# Fitting an antibody Fv to the transcriptional regulator AlpA

Target, the putative DNA-binding regulator AlpA from Actinomycetes: MAAATKSRPRPGYANTDQAAAYLGVAKQTLANWRSTGRGPKFSRRGRVVRYRWADLDAWMAGEQR

Starting antibody Fv: VH: QVQLQQSGAEVKKPGSSVKVSCKASGGTFIFFIISWVRQAPGQGLEWMGGIDLFYDTTNYAQKFQGRVTITADESTSTAYMELSSLRSEDTAVYYCAQTVRLHWALDYWGKGTLVTVSS VL: SYVLTQPPSASGTPGQRVAISCSGSNSNLGKYNIHWYQQLPGAAPKLLIYSNNKRRSGVPDRFSGSNSGTSASLAISRLQSEDEADYYCAASKYGDIDVVFGGGTKVTVL

Backbone model:
Amino acid sequence: MAAATKSRPRPGYANTDQAAAYLGVAKQTLANWRSTGRGPKFSRRGRVVRYRWADLDAWMAGEQR
Amino acid sequence: QVQLQQSGAEVKKPGSSVKVSCKASGGTFIFFIISWVRQAPGQGLEWMGGIDLFYDTTNYAQKFQGRVTITADESTSTAYMELSSLRSEDTAVYYCAQTVRLHWALDYWGKGTLVTVSS
Amino acid sequence: SYVLTQPPSASGTPGQRVAISCSGSNSNLGKYNIHWYQQLPGAAPKLLIYSNNKRRSGVPDRFSGSNSGTSASLAISRLQSEDEADYYCAASKYGDIDVVFGGGTKVTVL
């Protein structure tokens, strides 16, 4: 079974809504993960939380080893 | 929550083509992975192929390579599966299902579209 | 291509435990995440177990799954009449949208 899957990291950032939709989890689940030191890496600028698309993919790869 | 609404049943002649639609609501369609799975009467589930809308890639099972085309229209949040050169053994229920990226399982399913191929 | 094999049928009486195996065509099953789907008569398949052993929200705790690396299994404890259905294992890997289904197991409640 050979997959024709893009492996290149996608540049840019997702907000919490986009990251939740991308992963298929509730927005509150991501918020809970942030507060408990779980889940994908994120950065904060003031009140704004963001996730790099590449970090979402890397986190998923680690979860599904 | 994601819902997948499929087009209605179809009756087709051998040698023709069928195009089944799968309209998504809920979630964010441009992040979806949509797979197509069929089931002949009294038979098991068979993965045909899928499309990753975020990375803009498609894969097909070898059995269907060359006969199946999977596409999507972002403006209508609709995925399509077209199967060409139909034969009687293509009579089946055709499902669309959404892969959730967190676990890569088919978590949301359409209700299925019966395609009957007969003379 | 990778093939998943399930027994064609399994049966039990109410209250018993039924287990369904899912074997790969080679010993590399541990490289896959195994998912389990239930299909009630006349219905679309429904995700029961994902990522080997995790229950989908709303699935009773009498359903459990495992993947030993050479074989996967779905167990149904305290079997009930509504558990009579077809059950499919499926294999996937991160980053690979391809899915392989097992042939399915018809569970009969006697």
């Amino acid at each position: 079974m050979a997959a024709a899957t893009k492996s290149r990291p996608r540049p840019g950032y997702a907000n919490t809504d986009q990251a939740a939709a991308y992963l298929g989890v509730a927005k509150q689940t991501l918020a809970n993960w942030r507060s408990t030191g779980r889940g994908p890496k994120f950065s904060r600028r003031g009140r704004v939380v963001r996730y790099r698309w590449a970090d979402l993919d890397a986190w998923m790869a680690g979860e599904q080893r | 929550q994601v819902q997948l609404q499929q087009s209605g049943a179809e009756v087709k002649k051998p040698g023709s083509s069928v195009k089944v639609s799968c309209k998504a609501s809920g979630g964010t369609f441009i992040f979806f992975i949509i797979s197509w799975v069929r089931q002949a009467p009294g038979q098991g589930l068979e993965w045909m192929g899928g499309i990753d809308l975020f990375y803009d890639t498609t894969n097909y099972a070898q059995k269907f390579q060359g006969r199946v085309t999977i596409t999507a229209d972002e403006s209508t949040s609709t995925a399509y599966m077209e199967l060409s050169s139909l034969r009687s053994e293509d009579t089946a229920v055709y499902y669309c299902a959404q892969t959730v990226r967190l676990h890569w399982a088919l978590d949301y399913w359409g209700k299925g579209t019966l395609v009957t191929v007969s003379s | 291509s990778y093939v998943l094999t399930q027994p064609p049928s399994a049966s039990g009486t109410p209250g018993q435990r039924v287990a369904i195996s899912c074997s790969g065509s080679n010993s590399n099953l541990g490289k896959y995440n195994i998912h389990w789907y239930q299909q009630l008569p006349g219905a679309a398949p429904k995700l029961l177990i994902y990522s080997n052993n995790k229950r989908r929200s709303g699935v009773p705790d009498r359903f459990s799954g495992s993947n030993s690396g050479t074989s996967a299994s779905l167990a149904i404890s305290r079997l009930q009449s509504e558990d009579e259905a077809d059950y499919y294992c499926a294999a996937s890997k991160y980053g690979d949208i391809d899915v392989v289904f097992g042939g399915g197991t018809k569970v009969t409640v006697l």

The site is mostly helical, taking in target Gln18, Ala21 to Leu23, Trp53 and the stretch from Asp57 to Gln64, with loop residues such as Arg10 and Gly24 alongside. Antibody residues carry a VH or VL label and are numbered sequentially along each chain. All structures are modeled, and every binding outcome is a prediction rather than a measurement.

At the start, VH Phe31 and Phe54 rest against target Tyr22 and Trp53, and VH Tyr55 hydrogen-bonds to target Asp57. VH Arg101 and Leu102 reach from target Leu23 to Gln64. This Fv is the first working design.

1. With VH Asn59 to Asp, VH Val100 to Leu and VL Gly95 to Tyr, predicted binding is far worse than the working design's. The new tyrosine hydrogen-bonds to the backbone of target Asp57 and Ala58, while the leucine keeps valine's contact with target Gly24. However, the pose shifts and VH Leu102 loses its backbone hydrogen bond to target Gln64, so the new contacts may come at the expense of the existing fit.

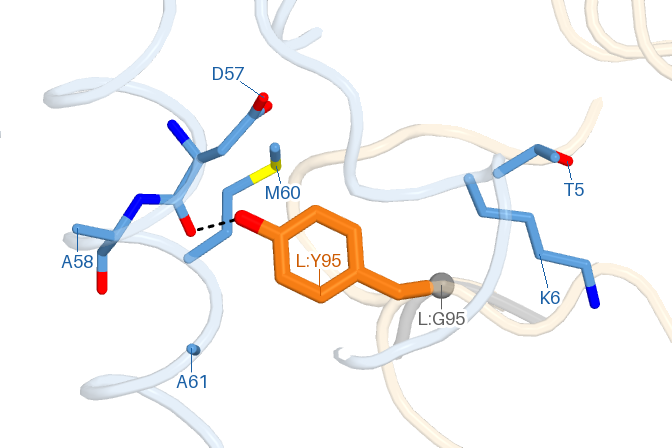
VL Gly95 to Tyr near target Asp57 and Ala58, with the old side chain gray, the new one orange and target residues blue. Dashes in these pictures mark polar contacts in a single prediction; only those that persist from model to model count as bonds in the text.

2. VH Phe54 to Trp, VH Arg101 to Phe and VL Val100 to Pro send predicted binding sharply down, leaving no reliable pose. VH Phe54 had nestled against target Arg10, Tyr22 and Trp53, and VH Arg101 against Tyr22, Leu23 and Met60. Bulkier or stiffer replacements may not fit, though the swaps cannot be judged separately.

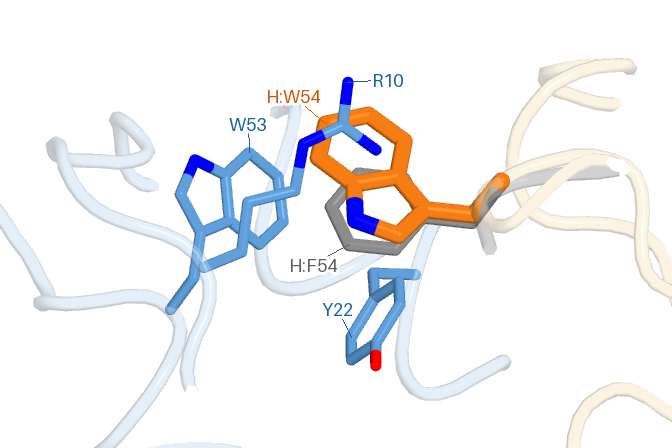
VH Phe54 to Trp, laid onto the earlier pose beside target Arg10, Tyr22 and Trp53.

3. Introduced alone, VH Phe31 to Leu severely compromises predicted affinity, and the variant has no convincing placement. Phenylalanine had lain against target Gln18, Ala21, Tyr22 and Trp53. Leucine is also hydrophobic, so this patch probably needs the broad, flat face of a ring.

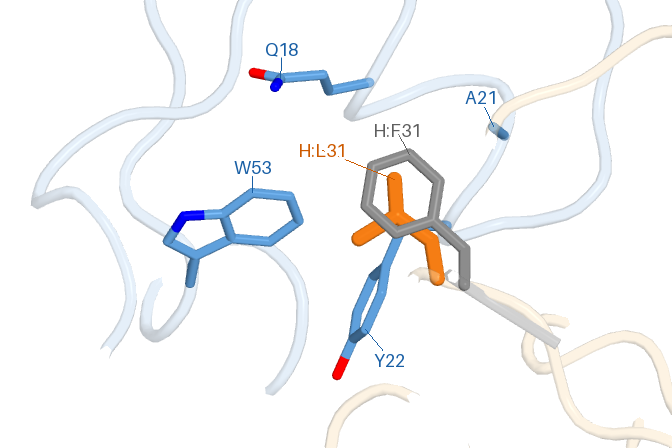
VH Phe31 to Leu beside target Gln18, Ala21, Tyr22 and Trp53.

4. After VH Arg101 to Asn, VH Trp104 to Leu and VL Asp96 to Asn, modeled binding is much worse and the pose is uncertain. The tryptophan had only grazed the target, and the aspartate had no steady contact. That makes VH Arg101 the likeliest culprit, since asparagine lacks the long stem that lay along target Tyr22 and Met60.

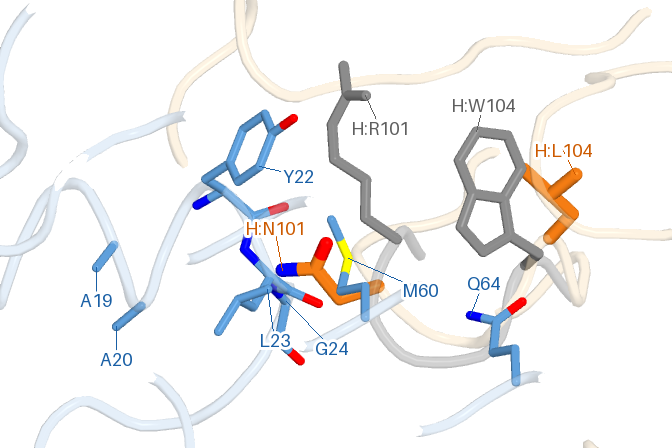
VH Arg101 to Asn and Trp104 to Leu, laid onto the earlier pose near target Tyr22, Leu23, Met60 and Gln64.

5. VH Tyr55 to Asn, Thr58 to Ser and Leu102 to Glu take predicted binding far down, with no dependable pose. VH Tyr55 had hydrogen-bonded to target Asp57, which asparagine may be too short to reach. VH Leu102 had sat against target Val25 and Trp59, an oily setting that probably suits a carboxylate poorly.

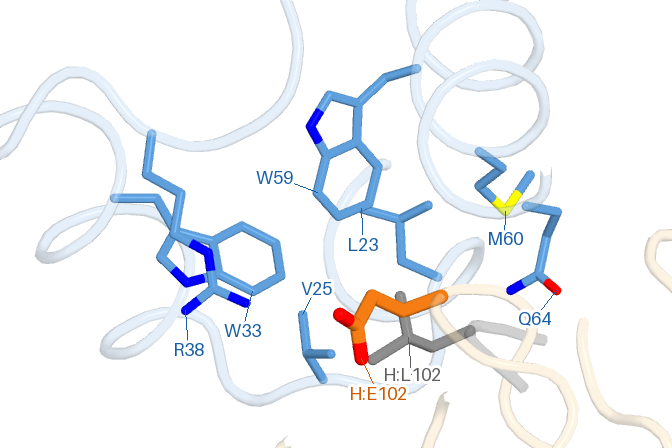
VH Leu102 to Glu among target Leu23, Val25, Trp59 and Met60.

6. Together, VH Thr28 to Asp, Phe31 to Tyr and Trp104 to Gln improve predicted affinity, and this becomes the working design. Tyrosine keeps the ring contacts of phenylalanine, while the other two positions still only brush the target. In a shifted pose, VH Tyr55 leans on target Tyr22, VH Arg101 hydrogen-bonds to that residue's backbone, and VH Leu102 trades target Val25 for Met60. The gain may lie in this reseating.

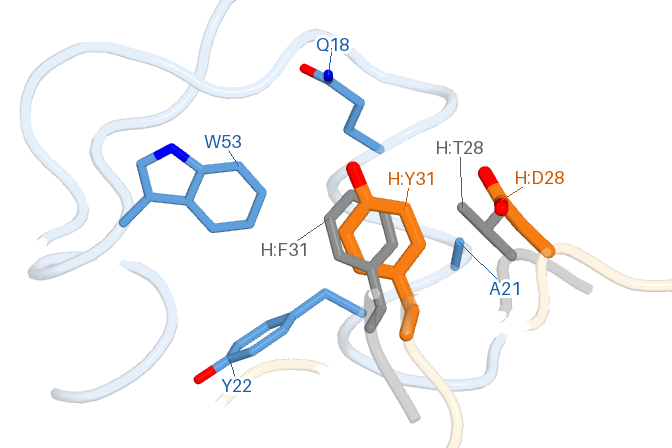
VH Phe31 to Tyr and Thr28 to Asp near target Gln18, Ala21, Tyr22 and Trp53.

7. With VH Tyr31 to Phe, Val100 to Met and Gln104 to Trp, predicted binding is far worse than the working design's. The ring keeps its partners and methionine still meets target Gly24, but tryptophan finds no steady contact. The pose moves, and both VH Tyr55 and Arg101 lose their hydrogen bonds to target Tyr22, which may contribute to the drop.

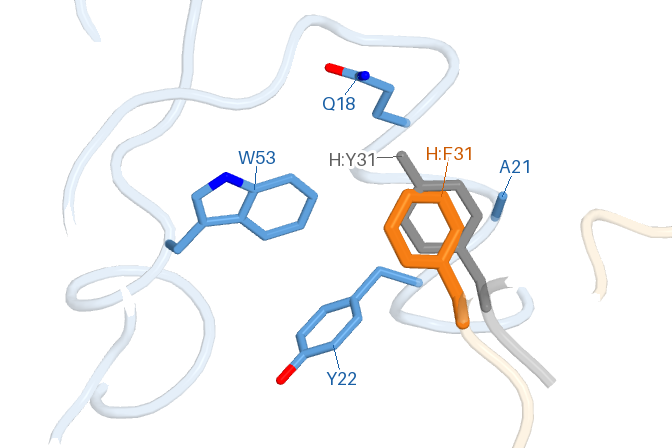
VH Tyr31 to Phe beside target Gln18, Ala21, Tyr22 and Trp53.

8. VH Val100 to Gln, on its own, lowers predicted binding. Valine sat against target Gly24, whereas glutamine only skims Gly24 and Leu23. Next door, VH Arg101 loses contact with target Leu23, and VH Leu102 loses its backbone hydrogen bond to it. A flexible side chain that does not settle on the glycine seems to loosen this part of CDR-H3.

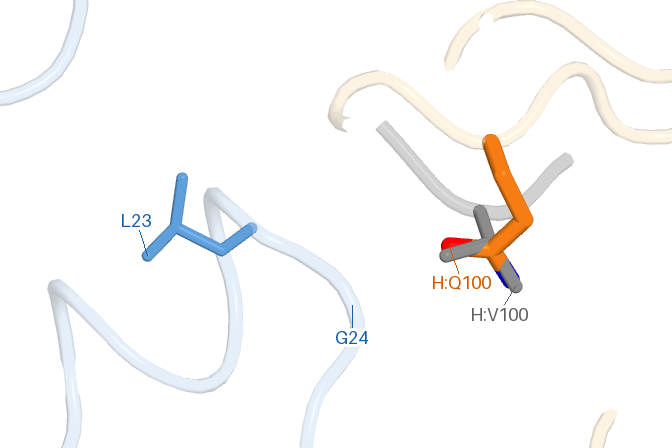
VH Val100 to Gln beside target Leu23 and Gly24.

9. The combination of VH Phe32 to Trp, VH Val100 to His and VL Asp96 to Ser improves predicted affinity and is carried forward. Histidine keeps the contact with target Gly24 and adds a hydrogen bond to its backbone, which glycine leaves accessible. The other swaps make no steady contact but could act indirectly. The pose shifts and the same target Leu23 contacts vanish as in variant 8, so losing them need not be costly.

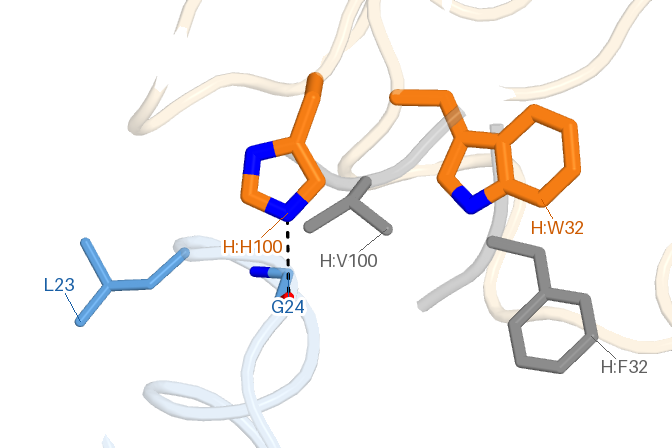
VH Val100 to His and Phe32 to Trp, with target Leu23 and Gly24.

10. After VH Asp56 to Ser, VL Asn33 to Tyr and VL Tyr94 to Asn, modeled binding is on par with the working design, which stays. VH position 56 lets go of target Lys6. VL position 33 moves its hydrogen bond from the backbone of target Gln64 to that of Arg65, and VL Asn94 bonds to the backbone of target Ala61. Gains and losses appear to balance.

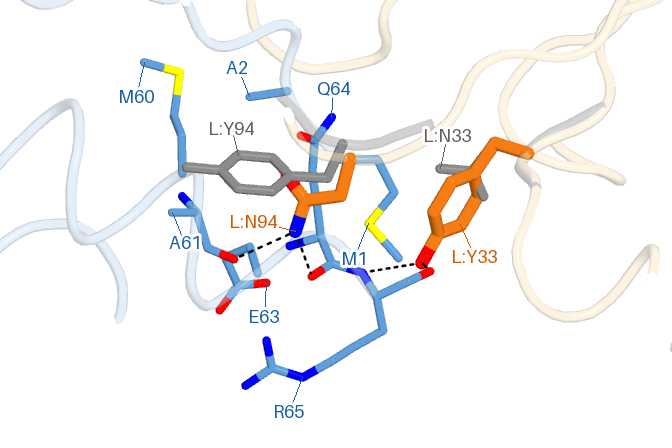
VL Tyr94 to Asn and Asn33 to Tyr near target Ala61, Gln64 and Arg65, with the old binder laid onto the new pose.

11. VH Asp56 to Ile, Arg101 to Gln and Gln104 to His bring predicted binding steeply down, and no trustworthy pose emerges. The old residues touched target Lys6, Tyr22, Met60 and Gln64. Arginine's hydrogen bond to the target Tyr22 backbone may be the key loss, although this is again a joint change.

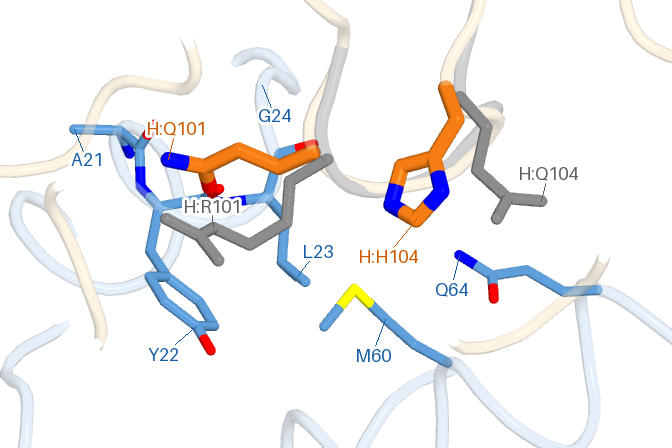
VH Arg101 to Gln and Gln104 to His, laid onto the earlier pose near target Tyr22, Met60 and Gln64.

12. With VH Asp28 to Glu, Tyr31 to Phe and Asp56 to Asn, predicted affinity is about conserved, and the working design is kept. Glutamate still touches target Ala21, while asparagine drops target Lys6. Phenylalanine gives up a hydrogen bond to target Gln18 but keeps the ring contacts, suggesting that the ring matters more than the hydroxyl.

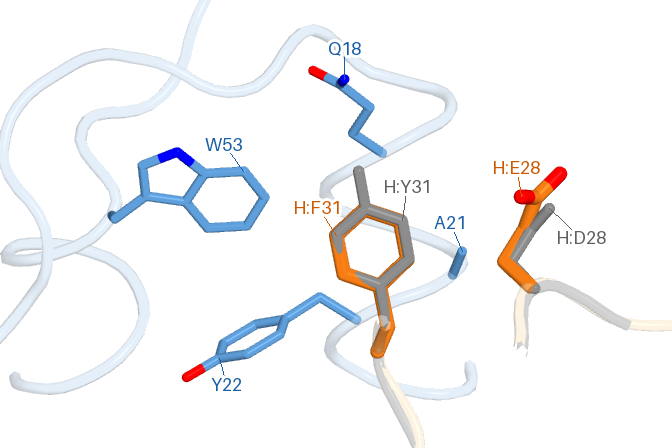
VH Tyr31 to Phe and Asp28 to Glu near target Gln18, Ala21, Tyr22 and Trp53, with the old binder laid onto the new pose.

13. After VH Thr99 to Leu alone, predicted binding is better, and the swap joins the working design. Neither residue makes steady contact with the target, yet VH Leu102 regains its backbone hydrogen bond with target Leu23. The new leucine may support a helpful CDR-H3 shape from within the antibody.

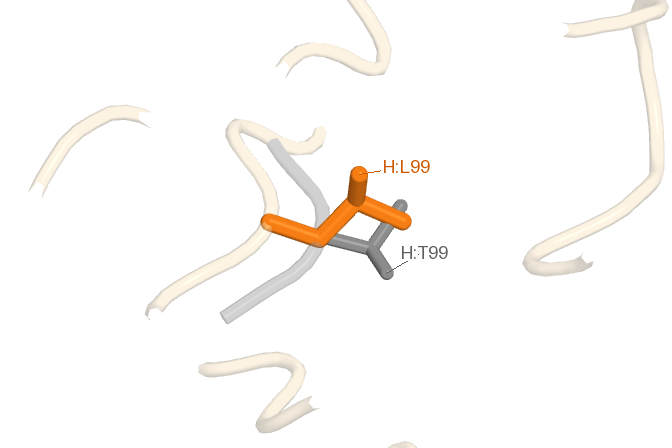
VH Thr99 to Leu, with no target residue close enough to draw.

14. VH Tyr31 to His, VH Tyr55 to Met and VL Asn33 to Lys send predicted binding far down. The smaller histidine ring keeps target Ala21 and Tyr22 but loses Gln18 and Trp53. Methionine cannot replace tyrosine's hydrogen bond to target Asp57, and VH Leu102's bond with target Leu23 disappears too. The lysine's hydrogen bond to the target Arg65 backbone apparently cannot compensate.

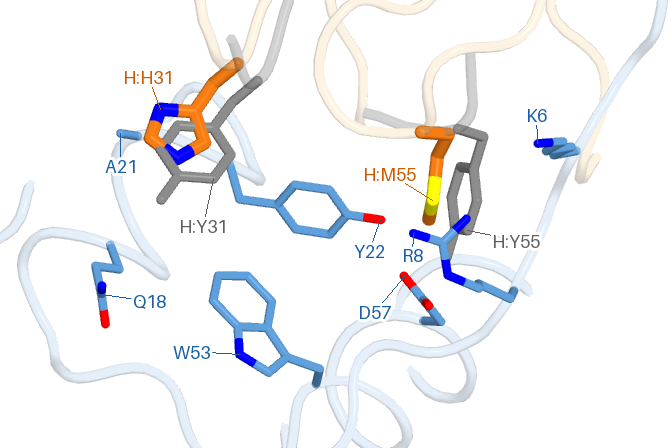
VH Tyr55 to Met and Tyr31 to His near target Gln18, Tyr22, Trp53 and Asp57.

15. Introducing VH Trp32 to Phe, His100 to Lys and Gln104 to Phe badly compromises predicted affinity. Lysine keeps the hydrogen bond to target Gly24, so that bond alone is not enough. The pose shifts, contact with target Gln64 fades at VH positions 101 and 104, and VH Leu102 leaves target Met60. Other contacts form, so the contacts only partly explain so large a drop.

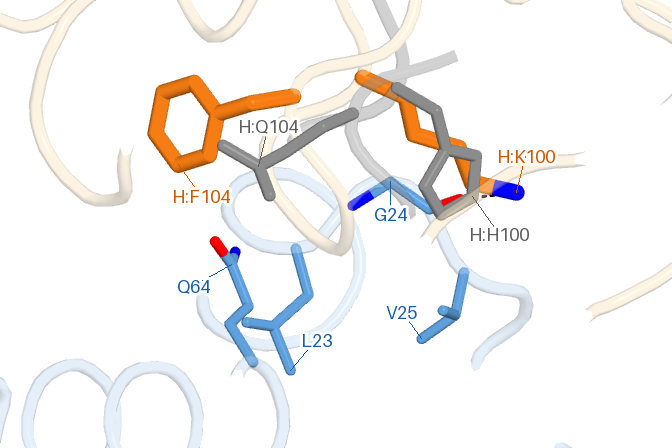
VH His100 to Lys and Gln104 to Phe near target Leu23, Gly24 and Gln64.

The best design is variant 13, with a confidently modeled interface and far better predicted binding than the start. It carries VH Asp28, Tyr31, Trp32, Leu99, His100 and Gln104, plus VL Ser96.

Final sequence: VH: QVQLQQSGAEVKKPGSSVKVSCKASGGDFIYWIISWVRQAPGQGLEWMGGIDLFYDTTNYAQKFQGRVTITADESTSTAYMELSSLRSEDTAVYYCAQLHRLHQALDYWGKGTLVTVSS VL: SYVLTQPPSASGTPGQRVAISCSGSNSNLGKYNIHWYQQLPGAAPKLLIYSNNKRRSGVPDRFSGSNSGTSASLAISRLQSEDEADYYCAASKYGSIDVVFGGGTKVTVL

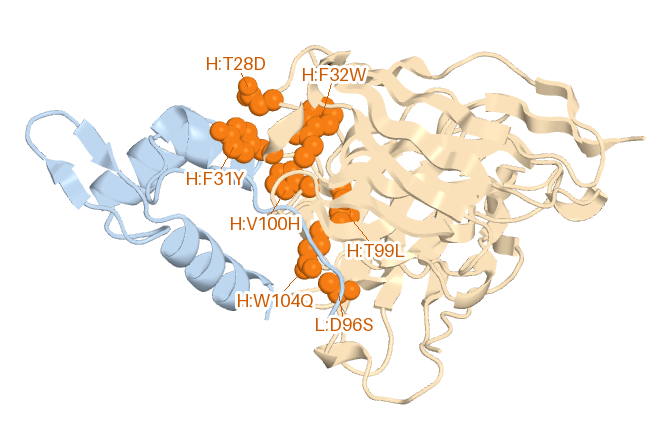
The final complex, with the target pale blue, the binder pale orange and side chains that differ from the start as orange spheres.

For this target, the predictions favor large aromatic rings against its Tyr22 and Trp53: tyrosine or phenylalanine at VH 31 and phenylalanine at VH 54, with VH Tyr55 reaching target Asp57. In CDR-H3 they favor leucine in support at 99, histidine on target Gly24 at 100, a long arginine across target Tyr22 and Met60 at 101, and a hydrophobic leucine against target Trp59 and Met60 at 102. VH 56, VL 33 and VL 94 look more forgiving.

The clearest swaps to avoid are leucine at VH 31 and glutamine at VH 100, each unfavorable on its own. Replacing VH Arg101, charging VH 102 and returning an aromatic to VH 104 also look risky, though that evidence comes only from combined swaps.